# A nanobody against a DUF5615 domain-containing protein

The target was a DUF5615 domain-containing protein from Poribacteria bacterium.

Target sequence: MKILIDMNLSIEWVNIFEQHGWHAVHWQEIGDPRASDYTIMDWALANNYVVFTRDLNFGMFLATTRAQGPSVIQVRRPNTLPHNFEDWFVEILHQHEAALERGALLTVDGDRARMRLLPFPAGGL

Starting nanobody, numbered sequentially along the chain: QVQLVESGGGLVQAGGSLRLSCAASGYTSSILVMGWFRQAPGKEREGVAAMNLDGGSTLYADSVKGRFTISRDKGKNTVYLQMDSLKPEDTATYYCAALRRTGEYDYKLHWGQGTQVTVSS

All structures and binding effects described here are computed estimates, which only experiments could confirm.

## CDR1, CDR3 and the helix around target W88

The first mutant combined V33→I, R101→D and K108→Y. In the starting nanobody, which served as the initial reference, V33 lay against target W88 and E91, R101 grazed target Q95 and H96, and K108 rested on the like-charged target R112. The modelled interface deteriorated, and the changes were dropped. No reliable pose emerged, so any benefit of removing the charge repulsion could not be separated from the other effects.

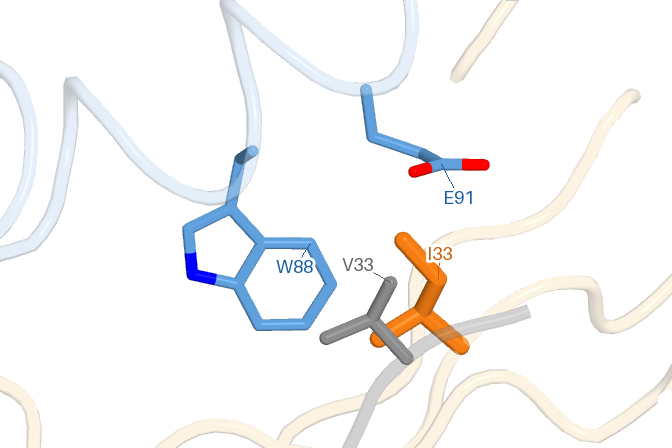
V33→I beside target W88 and E91, with the old side chain gray, the new one orange and target residues blue. The close-ups each come from a single predicted structure, whose polar contacts are dashed; some don't hold up in repeat predictions, and the text doesn't count them.

The next mutant carried G35→Q, A97→V and Y107→A. G35 and A97 bordered target W88, while Y107 covered target I92, H96 and A113, hydrogen-bonding to H96 and, through its backbone, to A113. The combination was computed to be strongly unfavorable and was discarded. Its placement on the target was uncertain. Larger residues may have crowded W88, and alanine would have left much of the tyrosine's space empty.

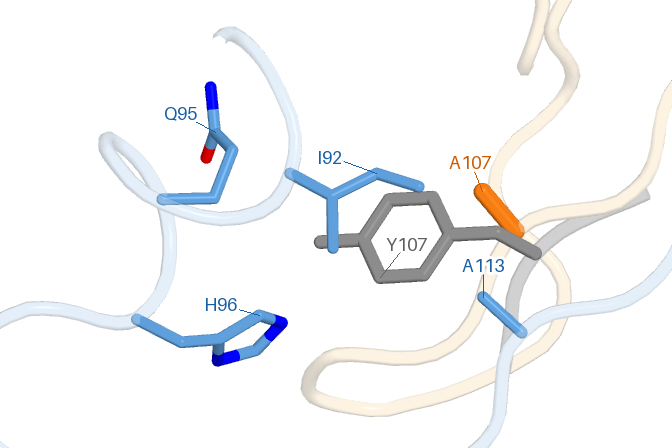
Y107→A, overlaid on the reference pose, with target I92, Q95, H96 and A113.

V33→M was then paired with D106→E, altering the valine against target W88 and E91 and an aspartate that formed a salt bridge with target R114. The modelled interface improved, and this mutant became the reference. M33 kept the valine's contacts and also reached target D87, while E106 preserved the salt bridge. Binder E44 gained a hydrogen bond to target N79, although binder F37 and A97 lost contact with W88. Longer, flexible side chains may have spanned the gap better, but neither change was tested alone.

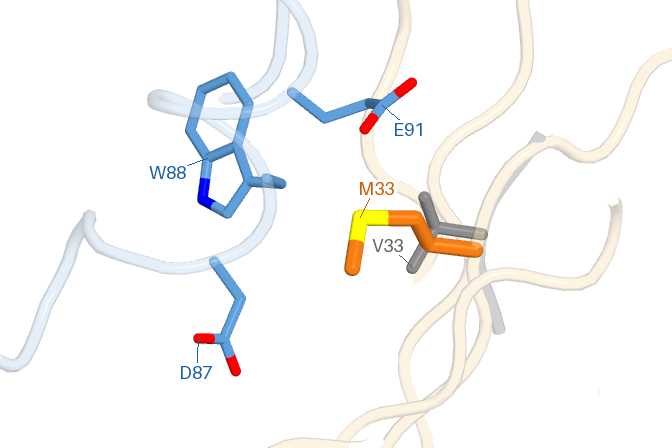
V33→M with target D87, W88 and E91.

## CDR3 along the target's strand

Y105→F removed the hydroxyl from a ring that lay on target H96, M115 and L117, at a position whose backbone hydrogen-bonded to M115. The modelled interface was essentially unchanged, and the reference kept tyrosine. Phenylalanine made the same contacts, suggesting that the hydroxyl added little on this largely nonpolar patch.

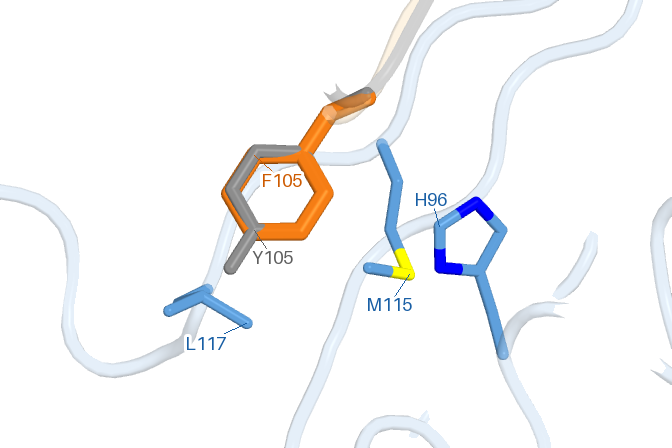
Y105→F with target H96, M115 and L117.

Another mutant brought together L59→Y, Y105→D and Y107→K. L59, in CDR2, touched target D87, and the two tyrosines covered the surface formed by target I92, H96, A113, M115 and L117. The modelled interface deteriorated sharply, leaving the reference in place. No dependable pose was found. A likely cause was the cost of stripping water from charged groups to set them against nonpolar side chains.

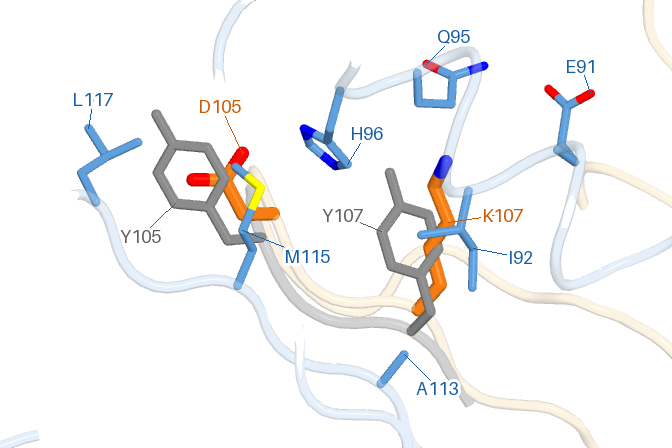
Y107→K and Y105→D, overlaid on the reference pose, with target residues including I92, H96, M115 and L117.

A50→F and E106→A replaced a small CDR2 residue then touching target D87 and the glutamate paired with target R114. This pair was computed to be unfavorable and was not kept. The model could not place the mutant with confidence. Alanine could not have maintained the salt bridge, and a phenyl ring may not have fitted where a methyl group had been.

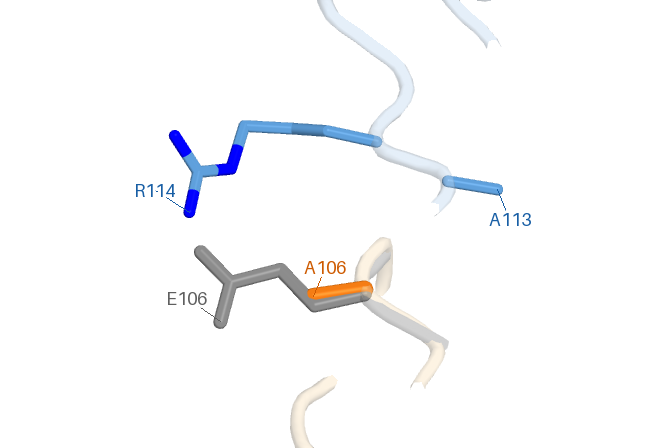
E106→A with target A113 and R114.

L99→F came with E106→V. The leucine sat against target W88, E91 and I92, and the glutamate was again the partner of target R114. A large deterioration of the modelled interface followed, and both changes were rejected. With the pose unresolved, the plausible explanations were the missing negative charge and a rigid ring pushing against the target helix.

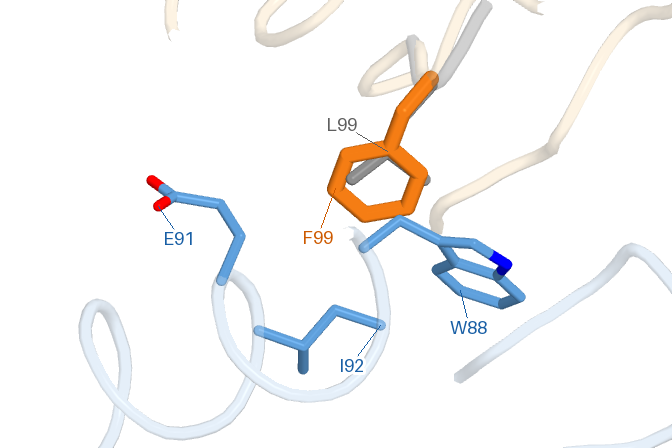
L99→F with target W88, E91 and I92.

## CDR2 and the margins of the site

L59→Y was next made alone, at the leucine touching target D87. It was computed to be favorable and entered the reference. Y59 still lay against D87, but binder L32 now met target Q95, binder F37 regained W88, and binder A50 shifted from D87 to W88. A broad ring with a polar tip may have suited this acidic edge and settled the whole nanobody more closely. The result also pointed to Y105→D, Y107→K or both as the liability in the earlier mutant containing Y59.

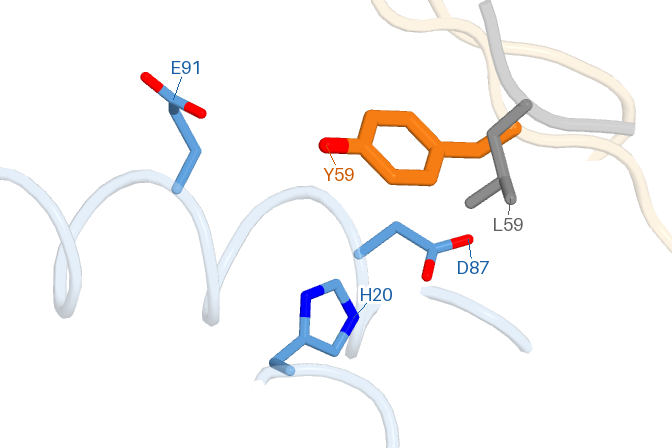
L59→Y with target H20, D87 and E91.

G35→A and E104→D altered residues that only brushed the target, at W88 and H96 respectively. The modelled interface deteriorated greatly, so neither was retained. A35 made no lasting contact, and D104 still only skimmed H96. Binder E44 gained a hydrogen bond to target N84, but the contacts of binder L32 with Q95 and of F37 and A50 with W88 disappeared. The effect was probably indirect, through a shift in the nanobody's shape or seating.

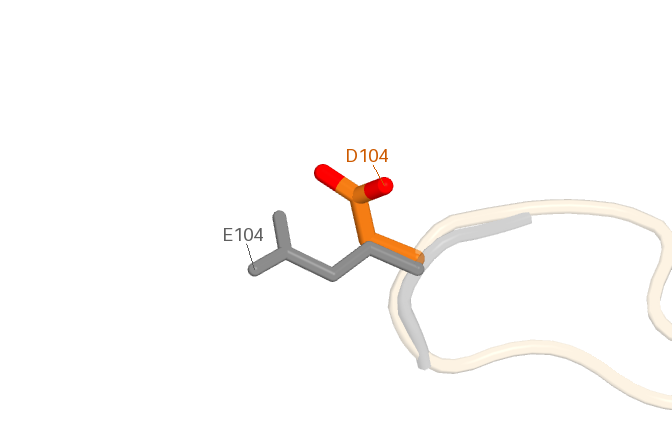
E104→D, with no target residue close enough to be drawn.

## CDR3 between helix and strand

A97→R, E106→R and Y107→R introduced arginines together. A97 had touched target W88, E106 had paired with target R114, and Y107 had lain across target I92, Q95, H96 and A113. The mutant was computed to be highly unfavorable and was set aside. It had no well-defined pose. R106 would have faced a positive charge, and the other arginines would have carried charge into closely packed, partly nonpolar space.

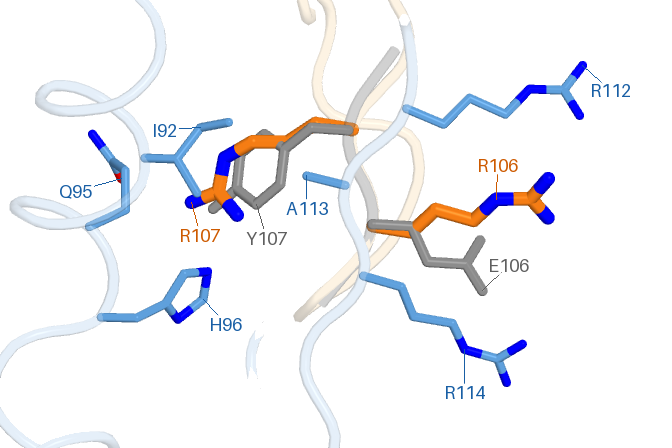
Y107→R and E106→R, overlaid on the reference pose, with target residues including I92, H96, R112 and R114.

Y105→F, at the ring on target H96, M115 and L117, was tested again in the reference containing Y59. It made no appreciable difference to the modelled interface and was not adopted. The packing and the backbone bond to M115 persisted, again implying a dispensable hydroxyl.

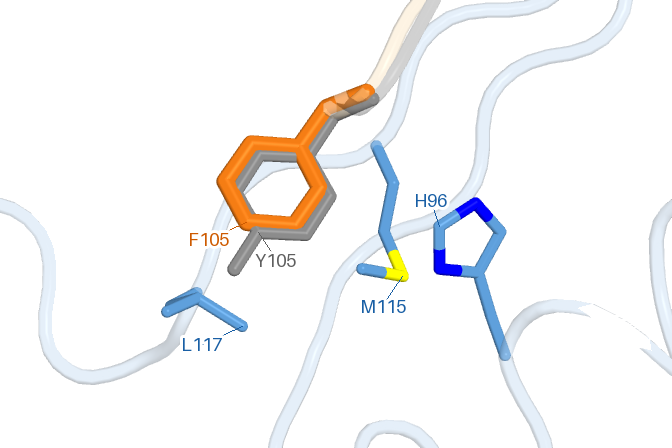
Y105→F against target H96, M115 and L117.

The following mutant joined Y105→F to N52→T and Y107→L. Y105 lay on the same patch as before, N52 hydrogen-bonded to target E91, and Y107 hydrogen-bonded to target H96 while covering I92, Q95 and A113. Here the modelled interface improved, and all three changes passed into the reference.

T52 made only glancing contact with E91, and F105 left H96 but stayed on M115 and L117. L107 packed against I92, Q95 and H96 and kept the backbone bond to A113. Binder R101 gained a hydrogen bond to target Q95 and binder E106 a salt bridge to target R112, while binder W111 stopped packing against target D111. Since Y105→F had been neutral alone, the gain probably came from the other changes, perhaps because the compact leucine let CDR3 sit better.

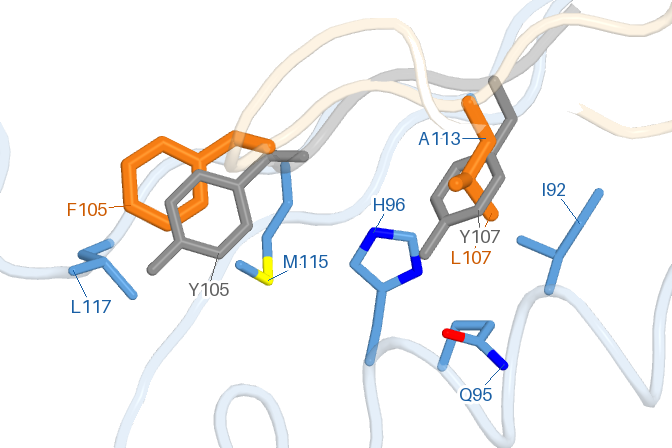
Y107→L and Y105→F with target I92, Q95, H96, A113, M115 and L117.

## The base of CDR3 and target F85

L109→D replaced a binder leucine that nestled against target F85, W88 and D111 and shared a backbone hydrogen bond with D111. This single change was computed to be severely unfavorable and went no further. No convincing pose remained. The likely reason was that a carboxylate would be buried against aromatic rings, close to another negative charge.

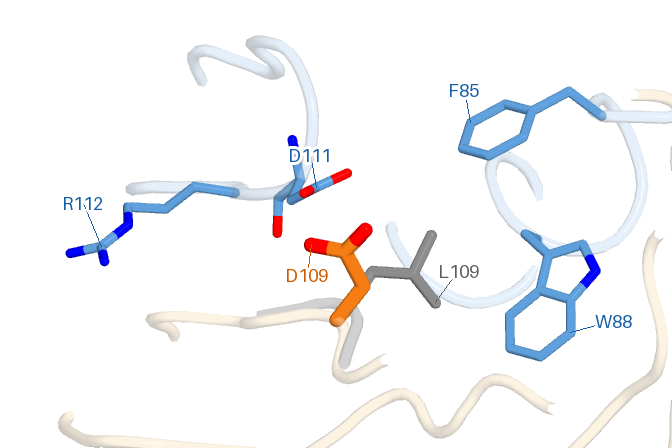
L109→D, overlaid on the reference pose, with target F85, W88, D111 and R112.

D54→G, A98→M and L109→F were then combined. D54 had no steady contact, A98 only grazed target W88, and L109 occupied the site lined by target F85, W88 and D111. The modelled interface improved, making this mutant the reference. G54 and M98 engaged the target no more than their predecessors, whereas F109 kept the leucine's contacts and added target I92, G110 and R112. In the binder framework, R45 reached target P82 and the G47 backbone bonded to target N84, while binder L99 lost E91. Fuller occupation of an aromatic pocket was the most evident explanation, although F109 was not isolated.

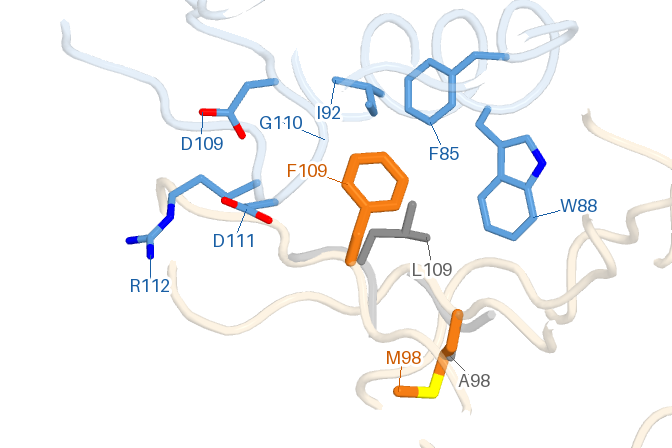
L109→F and A98→M with target residues including F85, W88, I92 and D111.

L99→G and F109→L reduced the side chain on target W88 and I92 and the ring in the adjoining pocket by target F85. The modelled interface deteriorated drastically, and the reference stood. The mutant could not be positioned reliably. Leucine at binder position 109 had supported a pose before, so suspicion fell mainly on glycine, which would have uncovered the helix and loosened CDR3.

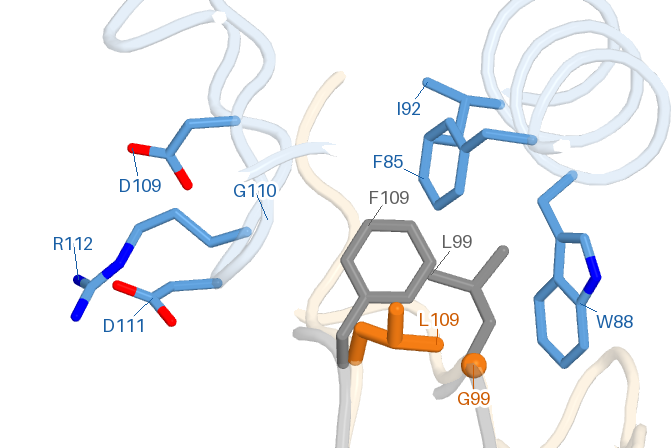
F109→L and L99→G, overlaid on the reference pose, with target residues including F85, W88 and I92.

A further mutant contained M33→L, F105→Y and F109→L. M33 spanned target D87, W88 and E91, F105 lay on target M115 and L117, and F109 filled the pocket by target F85. The set was computed to be unfavorable and was not carried forward. L33 touched only W88, and L109 gave up target I92, G110 and R112, though binder L99 regained E91. Y105 matched the phenylalanine's contacts, so reduced packing at positions 33 and 109 was the likelier cause.

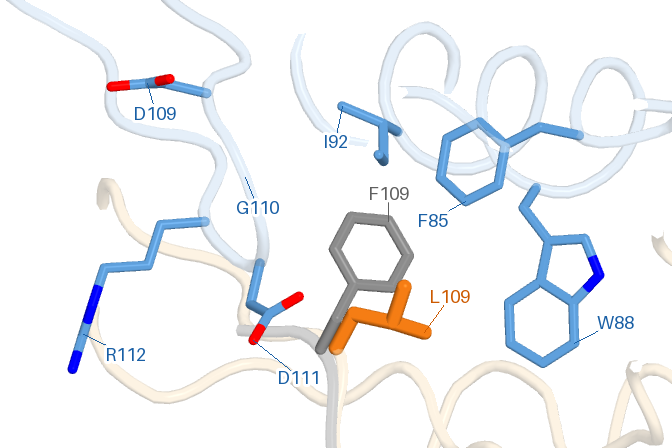
F109→L with target residues including F85, W88, I92, G110 and R112.

## The surface around target M115 and Q95

F105→W enlarged the ring resting on target M115 and L117. The modelled interface deteriorated, and phenylalanine stayed. Tryptophan retained the same packing and the backbone bond to M115, so the contacts did not explain the loss.

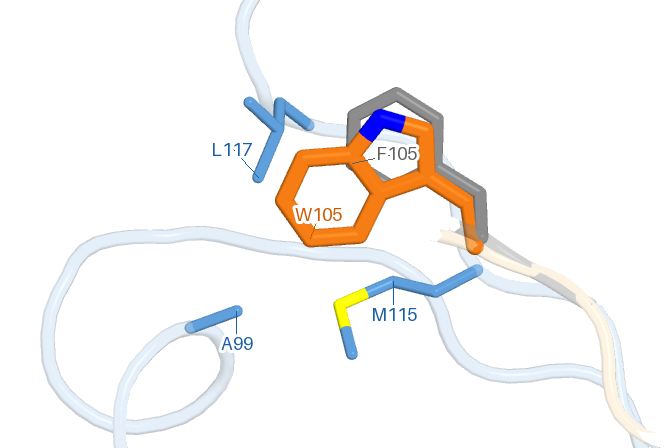
F105→W with target A99, M115 and L117.

L32→H, F105→M and L107→E changed the residues lying, respectively, on target Q95, on M115 and L117, and on I92, Q95 and H96. Together they were computed to be very unfavorable, and the reference was retained. H32 added a hydrogen bond to Q95 and M105 kept the ring's contacts, but E107 held only its backbone bond to A113. Binder T52 and Y59 engaged target E91, while binder M33 lost D87 and G47 lost its bond to N84. The new polar contacts apparently did not make up for the lost packing at position 107.

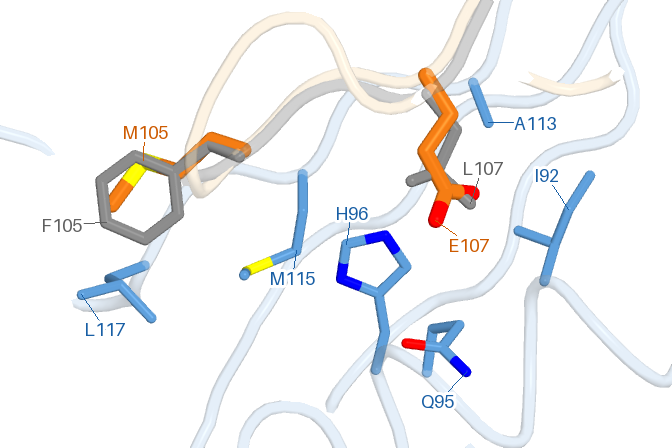
L107→E and F105→M with target I92, Q95, H96, A113, M115 and L117.

## The resulting complex

The best design overall carried V33→M, N52→T, D54→G, L59→Y, A98→M, Y105→F, D106→E, Y107→L and L109→F. Its modelled interface was confidently placed and greatly improved over the start.

Final nanobody sequence: QVQLVESGGGLVQAGGSLRLSCAASGYTSSILMMGWFRQAPGKEREGVAAMTLGGGSTYYADSVKGRFTISRDKGKNTVYLQMDSLKPEDTATYYCAMLRRTGEFELKFHWGQGTQVTVSS

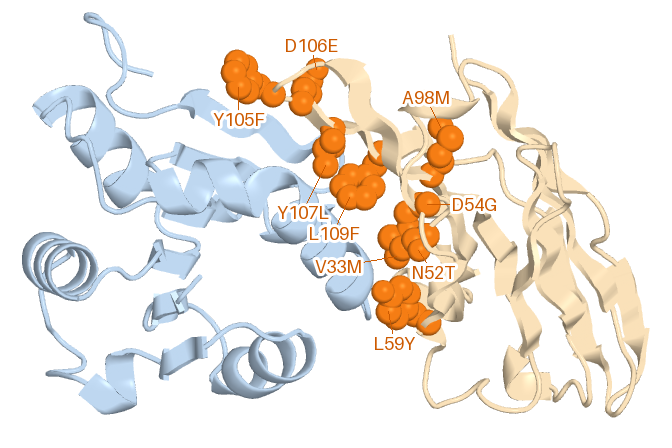
The whole final complex, with the target pale blue, the binder pale orange and side chains that differ from the start as orange spheres.

## What the target asks of a binder

The predictions favored nonpolar cover for target F85, W88 and I92, supplied by binder M33, F37, A50, A97, L99, L107 and F109. The preferred combinations had phenylalanine at 109, leucine at 99 and 107, and methionine at 33, with tyrosine at 59 beside target D87.

Backbone hydrogen bonds from binder positions 105, 107 and 109 to target M115, A113 and D111 held CDR3 along the strand, and binder R45 and G47 bonded to the loop at target H83 and N84. Position 105 accepted phenylalanine or tyrosine better than tryptophan. An acidic residue at 106, facing target R112 and R114, was present in every favorable design.

The predictions argued against aspartate at binder position 109. Less directly, because those changes came in combinations, they also disfavored charge at 105 or 107, loss of the acid at 106, removal of the side chain at 99 or 107, and extra bulk at 35, 50, 97 or 99 around target W88.